# Designing a minibinder against a bacterial oxidoreductase

The target is a bacterial oxidoreductase of the short chain dehydrogenase/reductase family.

Target sequence: MTGMFDLTGRVALVTGGNGGIGLGMARGLAACGARIAVVGRNAGKNAAAVAALGGDAFAIAADLTPAEAPAAALAQVLERTGGQLDILVNNAGTNIRRLPQDVTDAEWATVMDTNLTSVMRLTRAAYPALKASGRGRVICIGSMMSIFGLPLSPAYGASKGAIVQYVRNLAVAWGPDGITANAILPGWIDTDLTAGAKRDMPALNDNVLARTPQKRWGLPTDFAGIAAFLASDAATFITGTAIPVDGGMSVHG

Starting binder: SEYEEAQKTFEDFEAAYKAAPKKDKKKVLKDFYKAADGFGGNPDILYHAFDAIENALENDPDYQ

The predicted pose of the binder on its target:
């Protein structure tokens, strides 16, 4: 793996990297030569992901929502890598479904803390290593709800809209350090976790296919290439943007 | 409204799934698939139903 897509010698941290889209991105980065650090809550899923990634991949079991947890998880990663981090992928997130008039302060805080505040804390803690890299990369996973509203997503939508704006701020502030920061906005993705819903709710499947110009659900493997590309030297002048990976769903009227 | 009814349905599902013994969780899911379909295929409700299922399964240590 040579040329402008080669990630040999680089270290990537992927939150939520033990399954779904996160593991798909981690596999793409590893396929281009990056060493992968997975951060996820479930130790068993972490171990399986590390085995699938191969090489010198490793995992840190952590819940990133306590205020000190992001910096502590990063410190464990840096201890294993001799202080090196080149690529940060912020993929972990959560949702609570509530109508705007019914969302409680606690539910709002849970979603905002997980999807935005924890991401900010981890990214802030990673800045010295990303700067020292000379080619630091931040990738944040947004959502279709970064650009669309649904009736039961006030906190989720706010958090994912804020992620896109946060990415713009990082791009402007950290551009002088050679760091790029971009968001990926996933469409409807078929994972092993949700295969039963796709199969057993045919109206859902029909609706997703009708709305998606490519006439299929996305797969975790659809995110491998874009993660590797954004992390690589091929993407040095791409920063501050939000890129749909949605089979054309978001441009279908 | 239909969204208020759907919110209640999602809350009931989430509580039932969390409380159910492992042997009963498949039935809880199947019952929820039917309840969500009862909203006439409203795309907003279908998308939220998918998210509710994903969240419940993601947080379930026993799901394979």
């Amino acid at each position: 793996m040579t040329g402008m897509f080669d990630l040999t010698g680089r270290v990537a941290l992927v939150t939520g990297g033990n399954g779904g889209i996160g593991l798909g991105m981690a596999r793409g980065l590893a396929a281009c030569g990056a060493r992968i650090a997975v951060v996820g809550r479930n130790a068993g899923k972490n171990a399986a992901a590390v085995a699938a990634l191969g090489g010198d991949a490793f995992a840190i079991a952590a819940d990133l929502t306590p205020a000190e947890a992001p910096a502590a998880a990063l410190a464990q990663v840096l201890e294993r890598t001799g202080g090196q981090l080149d690529i940060l992928v912020n993929n972990a997130g959560t949702n609570i479904r509530r109508l705007p008039q019914d969302v409680t302060d606690a539910e709002w805080a849970t979603v905002m803390d997980t999807n935005l505040t924890s991401v900010m804390r981890l990214t802030r803690a990673a800045y010295p290593a990303l700067k020292a890299s000379g080619r630091g990369r931040v990738i944040c996973i947004g959502s279709m709800m970064s650009i669309f509203g649904l009736p039961l997503s006030p906190a989720y939508g706010a958090s994912k809209g804020a992620i896109v704006q946060y990415v713009r701020n990082l791009a402007v502030a950290w551009g002088p350090d050679g760091i790029t920061a971009n968001a990926i906005l996933p469409g409807w993705i078929d994972t092993d976790l949700t295969a039963g819903a796709k199969r057993d709710m045919p109206a859902l499947n029909d609706n997703v296919l009708a709305r998606t110009p490519q006439k299929r659900w996305g797969l975790p493997t659809d995110f491998a290439g874009i993660a590797a590309f954004l992390a690589s030297d091929a993407a040095t002048f791409i920063t501050g943007t939000a890129i749909p990976v949605d089979g054309g769903m978001s441009v279908h009227g | 409204s239909e969204y208020e009814e759907a919110q209640k349905t999602f809350e009931d599902f989430e509580a039932a799934y969390k409380a159910a013994p492992k042997k009963d969780k498949k039935k809880v899911l199947k019952d929820f698939y039917k309840a969500a379909d009862g909203f006439g295929g409203n795309p907003d409700i279908l998308y939220h139903a998918f998210d509710a299922i994903e969240n419940a399964l993601e947080n379930d240590p026993d799901y394979q």

All structures and outcomes here come from computation, not from experiment.

## Variant 1

F50L scores above the starting design. In the binder's third helix, leucine keeps phenylalanine's contacts with target W188, T194, L204 and W217, giving up only A197. The smaller, more flexible side chain may fit this largely hydrophobic pocket more comfortably. This variant becomes the incumbent, the design on which further replacements are made.

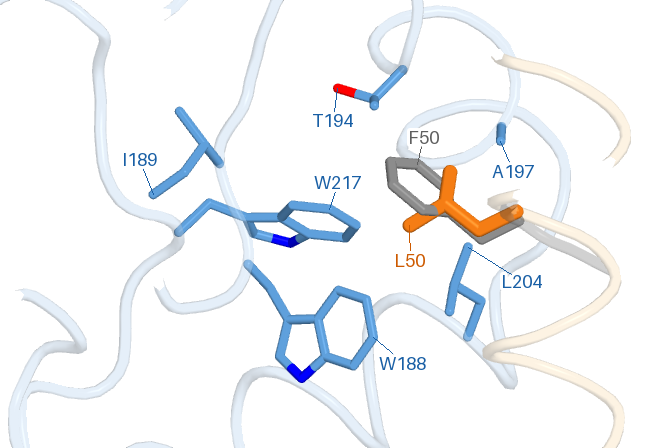
F50L among target W188, T194, L204 and W217, with the old side chain gray, the new one orange and target residues blue. In every panel, a dashed line is a polar contact in that particular model; the text follows the consensus of the predictions, so the two can differ.

## Variant 2

E11I + Y33M + N55Q + N59D is predicted to bind better than the incumbent. In helix 3, Q55 adds a hydrogen bond to the backbone of target N95, and D59 turns a hydrogen bond with target R41 into a salt bridge. These gains may outweigh two losses: I11 touches target R98 without the former salt bridge, and M33 keeps target M201 but leaves A197 and D200. All four carry forward, sharing the credit.

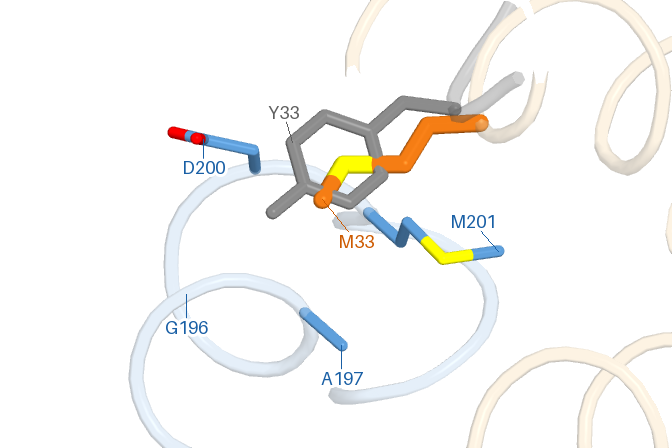
Y33M beside target G196, A197, D200 and M201.

## Variant 3

T9I scores level with the incumbent and is not kept. Neither side chain at this helix 1 position makes lasting contact with the target. Binder D37 gains contacts with target M201 and A203, to no evident benefit.

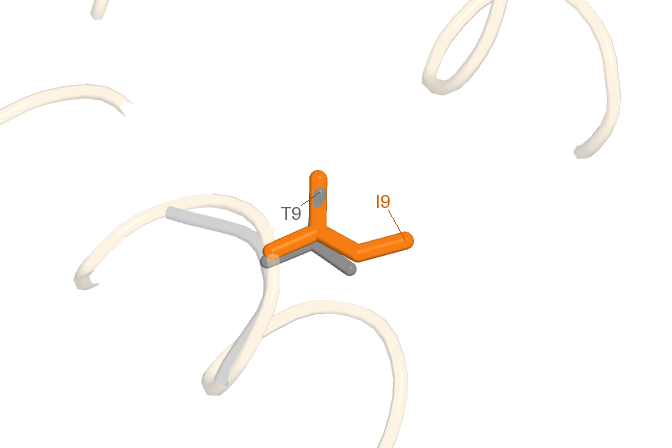
T9I, with no target residue near enough to draw.

## Variant 4

Y3W + H48E + E54T + Y63Q is inferior by the score and is dropped. E48 keeps histidine's hydrogen bond to the backbone of target L152 and adds one to S153, but loses P151. W3 trades target L99 for L152, T54 loses target T194, and Q63 gives up tyrosine's hold on target D192 and L193. Reduced packing at several sites may be the cost.

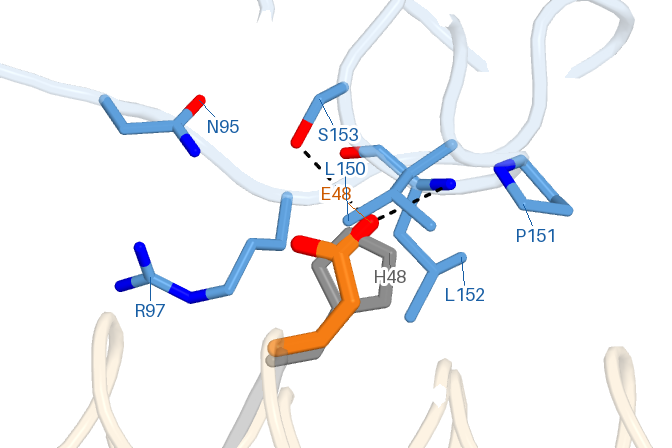
H48E beside target L150, P151, L152 and S153.

## Variant 5

E54A leaves the score essentially unchanged. Alanine still touches target L193 but no longer reaches T194, suggesting that glutamate's length and charge add little at this helix 3 position. The incumbent retains E54.

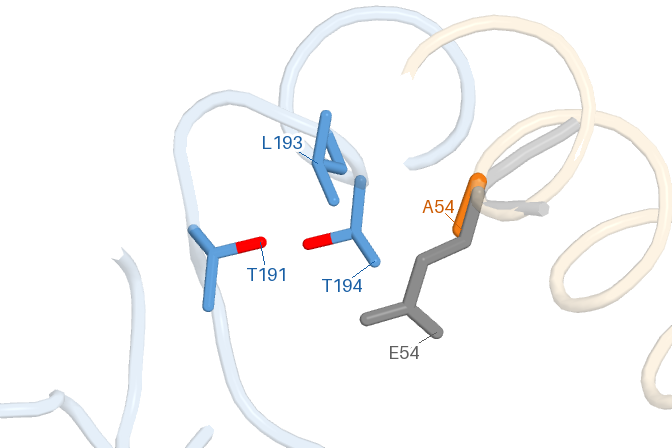
E54A near target T191, L193 and T194.

## Variant 6

I11E + G41S + H48L + E54L scores far below the incumbent, which stays. L48 lies against target L150, P151 and L152, but its hydrocarbon side chain cannot make histidine's hydrogen bond to the L152 backbone. That is a plausible, unisolated cause: E11 restores a salt bridge to target R98, L54 keeps glutamate's neighbors, and S41 makes no stable contact.

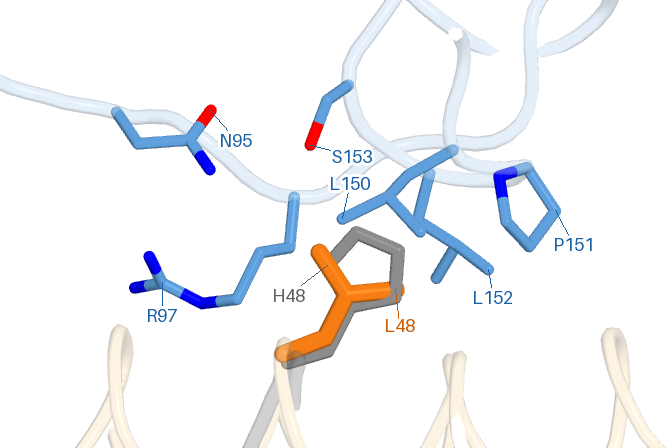
H48L beside target R97, L150, P151 and L152.

## Variant 7

T9I + A15K + A35I + G41D is superior by the score, and all four replacements enter the incumbent. None of the new side chains steadily touches the target. Binder M33 gains target A197, and binder D37 gains target M201 and A203, although the same D37 contacts bring no benefit in variant 3. The contacts leave this improvement unexplained; an effect on the binder's own fold is possible.

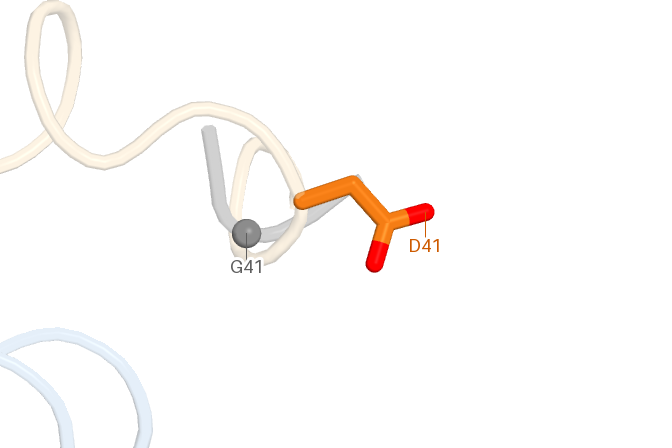
G41D, with no target residue close enough to show.

## Variant 8

With Q7E + I53G + L57A + D59Q, predicted binding is far worse. In helix 1, E7 replaces a hydrogen bond to target D102 with a probably repulsive pairing of negative charges. Q59 loses the salt bridge to target R41 and bonds to T94 instead. A57 still touches target L193, while G53 may loosen helix 3. None is kept.

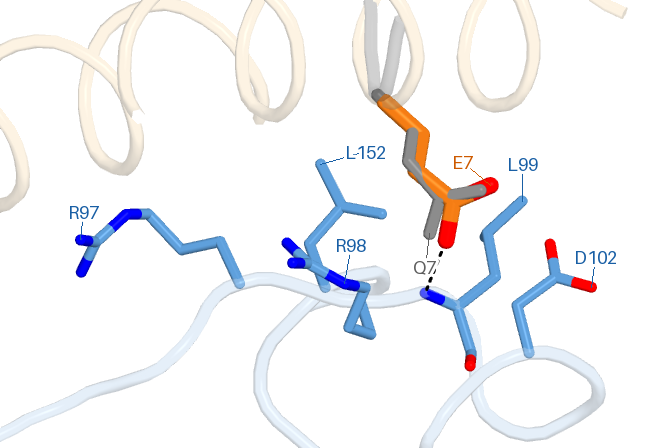
Q7E near target R98, L99 and D102.

## Variant 9

F10K + I53V + E54P + Q55M scores far below the incumbent and is discarded. The binder cannot be placed reliably, so only the old contacts offer clues. Lysine would put a positive charge where F10 meets target R97 and L152, and methionine cannot reproduce Q55's hydrogen bonds to target T94 and N95. Proline may also distort helix 3.

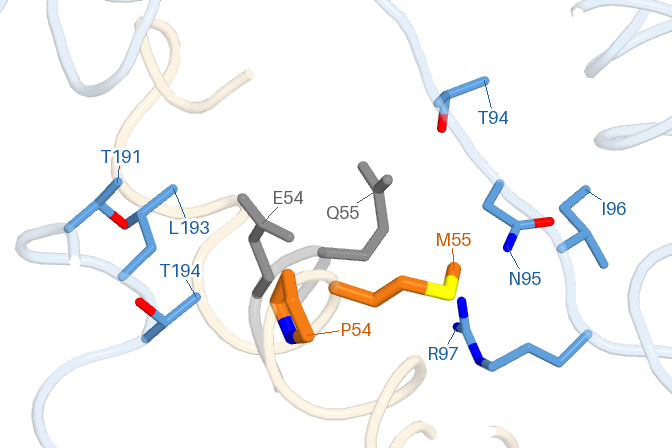
Q55M + E54P laid onto the incumbent's pose, near target T94, N95, L193 and T194.

## Variant 10

E4V makes no appreciable difference to the score, so E4 stays. Glutamate rests against target L99, whereas the shorter valine only grazes it. This helix 1 contact appears dispensable.

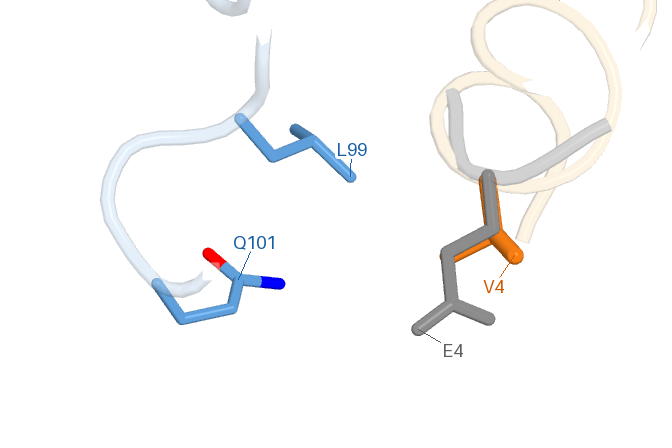
E4V beside target L99 and Q101.

## Variant 11

E14D + P43L + L46D + P61T is far inferior by the score and is set aside. No dependable model of the complex emerges. Aspartate would bring charge to the mostly nonpolar site where L46 meets target A203, L204 and N207. Shortening E14 could also strain its salt bridges to target R97 and R98.

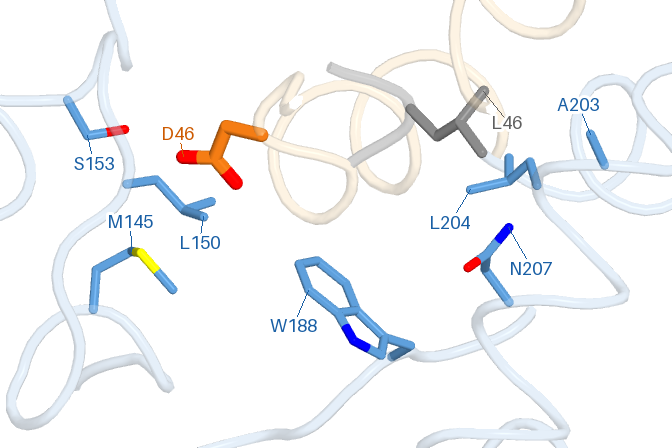
L46D superimposed on the incumbent's pose, near target A203, L204 and N207.

## Variant 12

G40P + D44F + D51E + E54P is predicted to bind far worse, and the incumbent stands. Contacts at the replaced positions change little and do not explain the drop: even E51 retains its bonds to target N95 and R97. Elsewhere, binder E58 loses its salt bridge to target R41. Backbone strain is plausible, since P54 lacks the amide hydrogen that helical bonding uses.

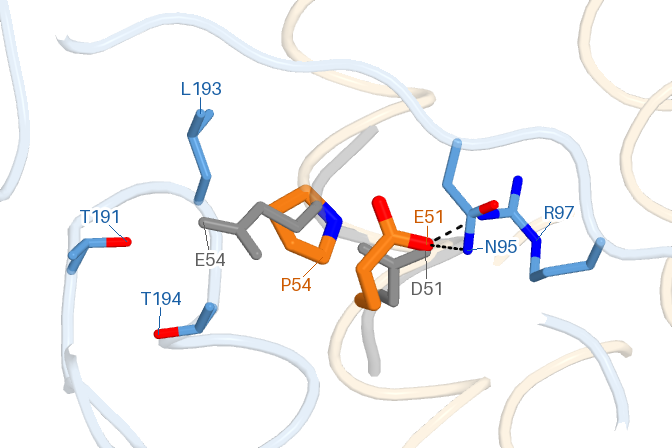
D51E + E54P near target N95, R97, L193 and T194.

## Variant 13

Y47F + L50W + D51E + P61D scores below the incumbent and is not adopted. W50 keeps target L204 and W217 but loses W188 and T194, suggesting that tryptophan is too bulky to settle where leucine does. F47 exchanges target L204 for L150. E51 keeps aspartate's partners, and D61 still bonds to target N42.

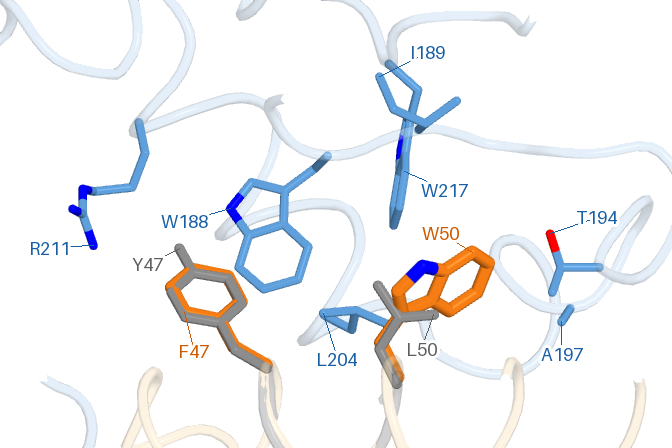
L50W + Y47F among target W188, T194, L204 and W217.

## Variant 14

For Q7Y + D37F + L46I + D59E, the score falls far below the incumbent's. Y7 loses the hydrogen bonds to target L99 and D102, and F37 those to the backbone of target A203 and L204. I46 retains only target N207, E59 loses target R41, and the binder shifts position. Aromatic packing seems a poor substitute for these polar links. The set is rejected.

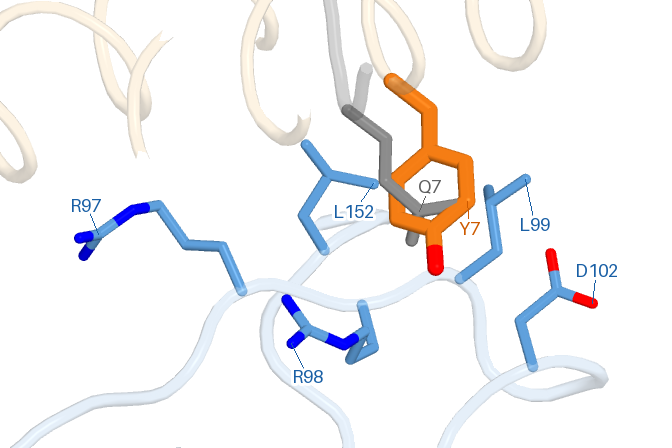
Q7Y beside target R98, L99, D102 and L152.

## Variant 15

I11Y + D37N + H48Y + L50F is expected to bind far worse and is not retained. Y48 adds hydrogen bonds to target S153, but Y11 loses target R98, and N37 trades bonds to target A203 and L204 for one to D200. F50 reverses the favorable replacement of variant 1 and here misses target W188. New hydrogen bonds at one site need not offset losses at others.

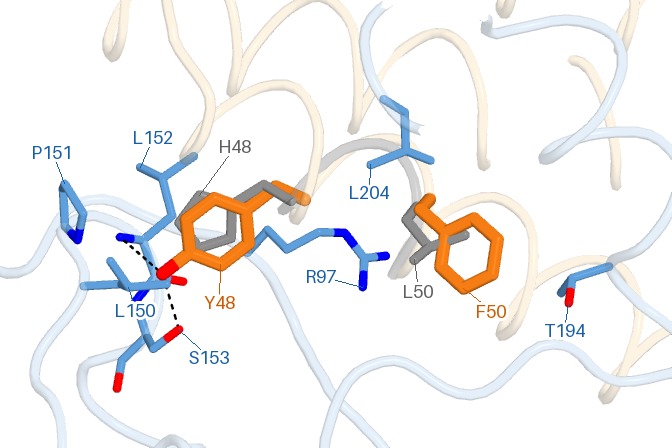
H48Y + L50F near target L152, S153, T194 and L204.

## Variant 16

D12E + D37N + Y47S + L50Y is much inferior by the score, leaving the incumbent in place. Y50 gains hydrogen bonds to target I189 and T194, yet its ring may crowd the pocket. The small S47 loses contact with target L204, and N37 loses the bond to that residue's backbone. E12 makes no persistent contact.

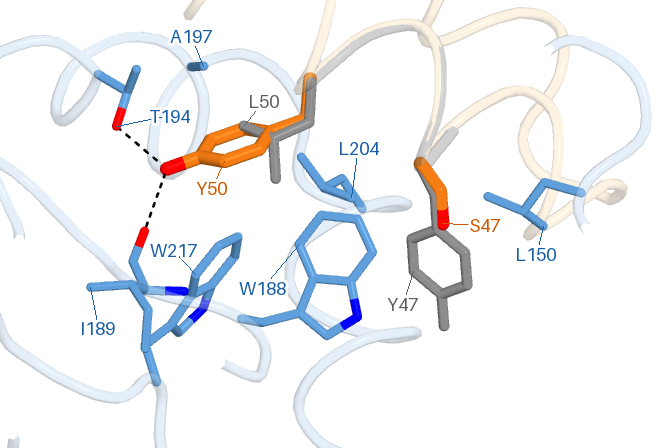
L50Y + Y47S among target W188, I189, T194 and L204.

## Variant 17

Y3W + Q7N + E14Q + L57Q is predicted to bind worse and is dropped. The shorter N7 loses the hydrogen bonds to target L99 and D102, neutral Q14 forfeits the salt bridges to target R97 and R98, and W3 leaves target L99. Q57's new bond to the backbone of target L193 apparently cannot compensate for these helix 1 losses.

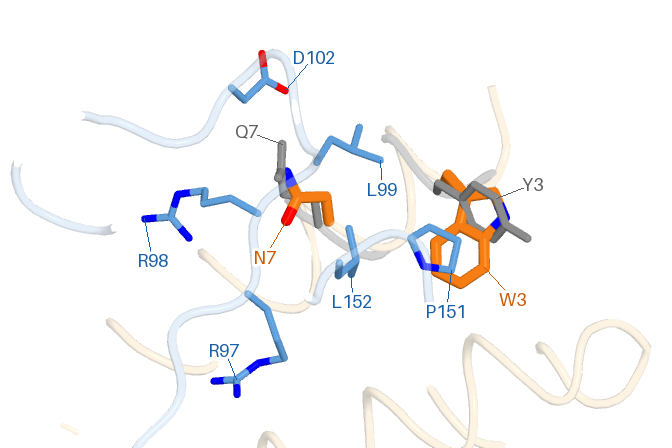
Q7N + Y3W near target L99, D102, P151 and L152.

## Variant 18

L46Q + Y47Q + E54L + E58M scores far below the incumbent and is not kept. The glutamines bring polar amides against target L204 and W188, probably a poor match despite Q46's new backbone hydrogen bond. L54 and M58 still touch target L193, but M58 cannot form the salt bridge to target R41.

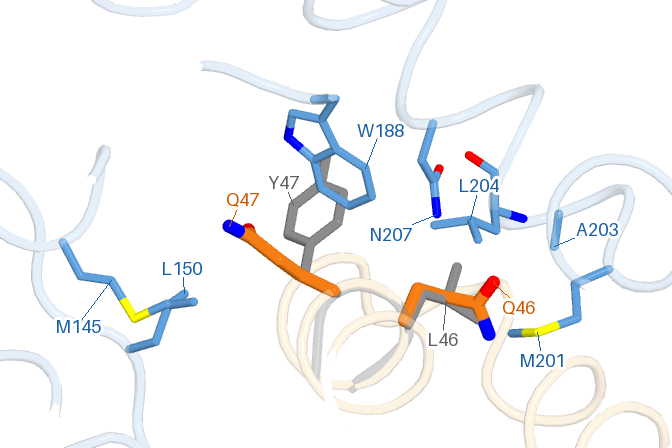
Y47Q + L46Q beside target L150, W188, A203 and L204.

## What the target wants from a binder

The best design is variant 7, which scores far above the start and has a confidently predicted interface. It carries T9I + E11I + A15K + Y33M + A35I + G41D + F50L + N55Q + N59D.

Final binder: SEYEEAQKIFIDFEKAYKAAPKKDKKKVLKDFMKIADGFGDNPDILYHALDAIEQALEDDPDYQ

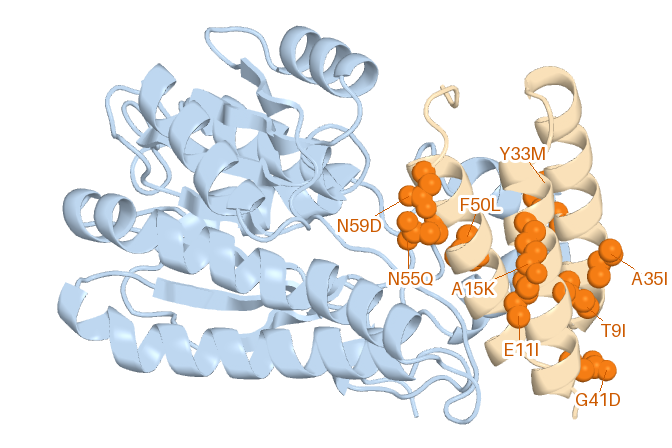
The final complex, with the target pale blue, the binder pale orange and side chains that differ from the start as orange spheres.

The predictions favor a hydrophobic center on binder helix 3, with L46, Y47 and L50 covering the patch around target W188, L204 and W217. Leucine over phenylalanine at position 50 is the only isolated gain; the other preferences are inferred from grouped replacements.

Around that center, they favor hydrogen-bonding side chains: binder Q7 for target L99 and D102, binder D37 for the target backbone at A203 and L204, binder H48 for that at L152, and binder Q55 for target T94 and N95. Acidic residues suit the arginines, with binder E14 and D51 facing target R97, and binder E58 and D59 facing target R41.

Binder positions 4 and 54 tolerate valine and alanine, respectively. The predictions argue against aromatic bulk at 50, polar residues at 46, small or amide side chains at 47, negative charge at 7, and glycine or proline in the middle of helix 3.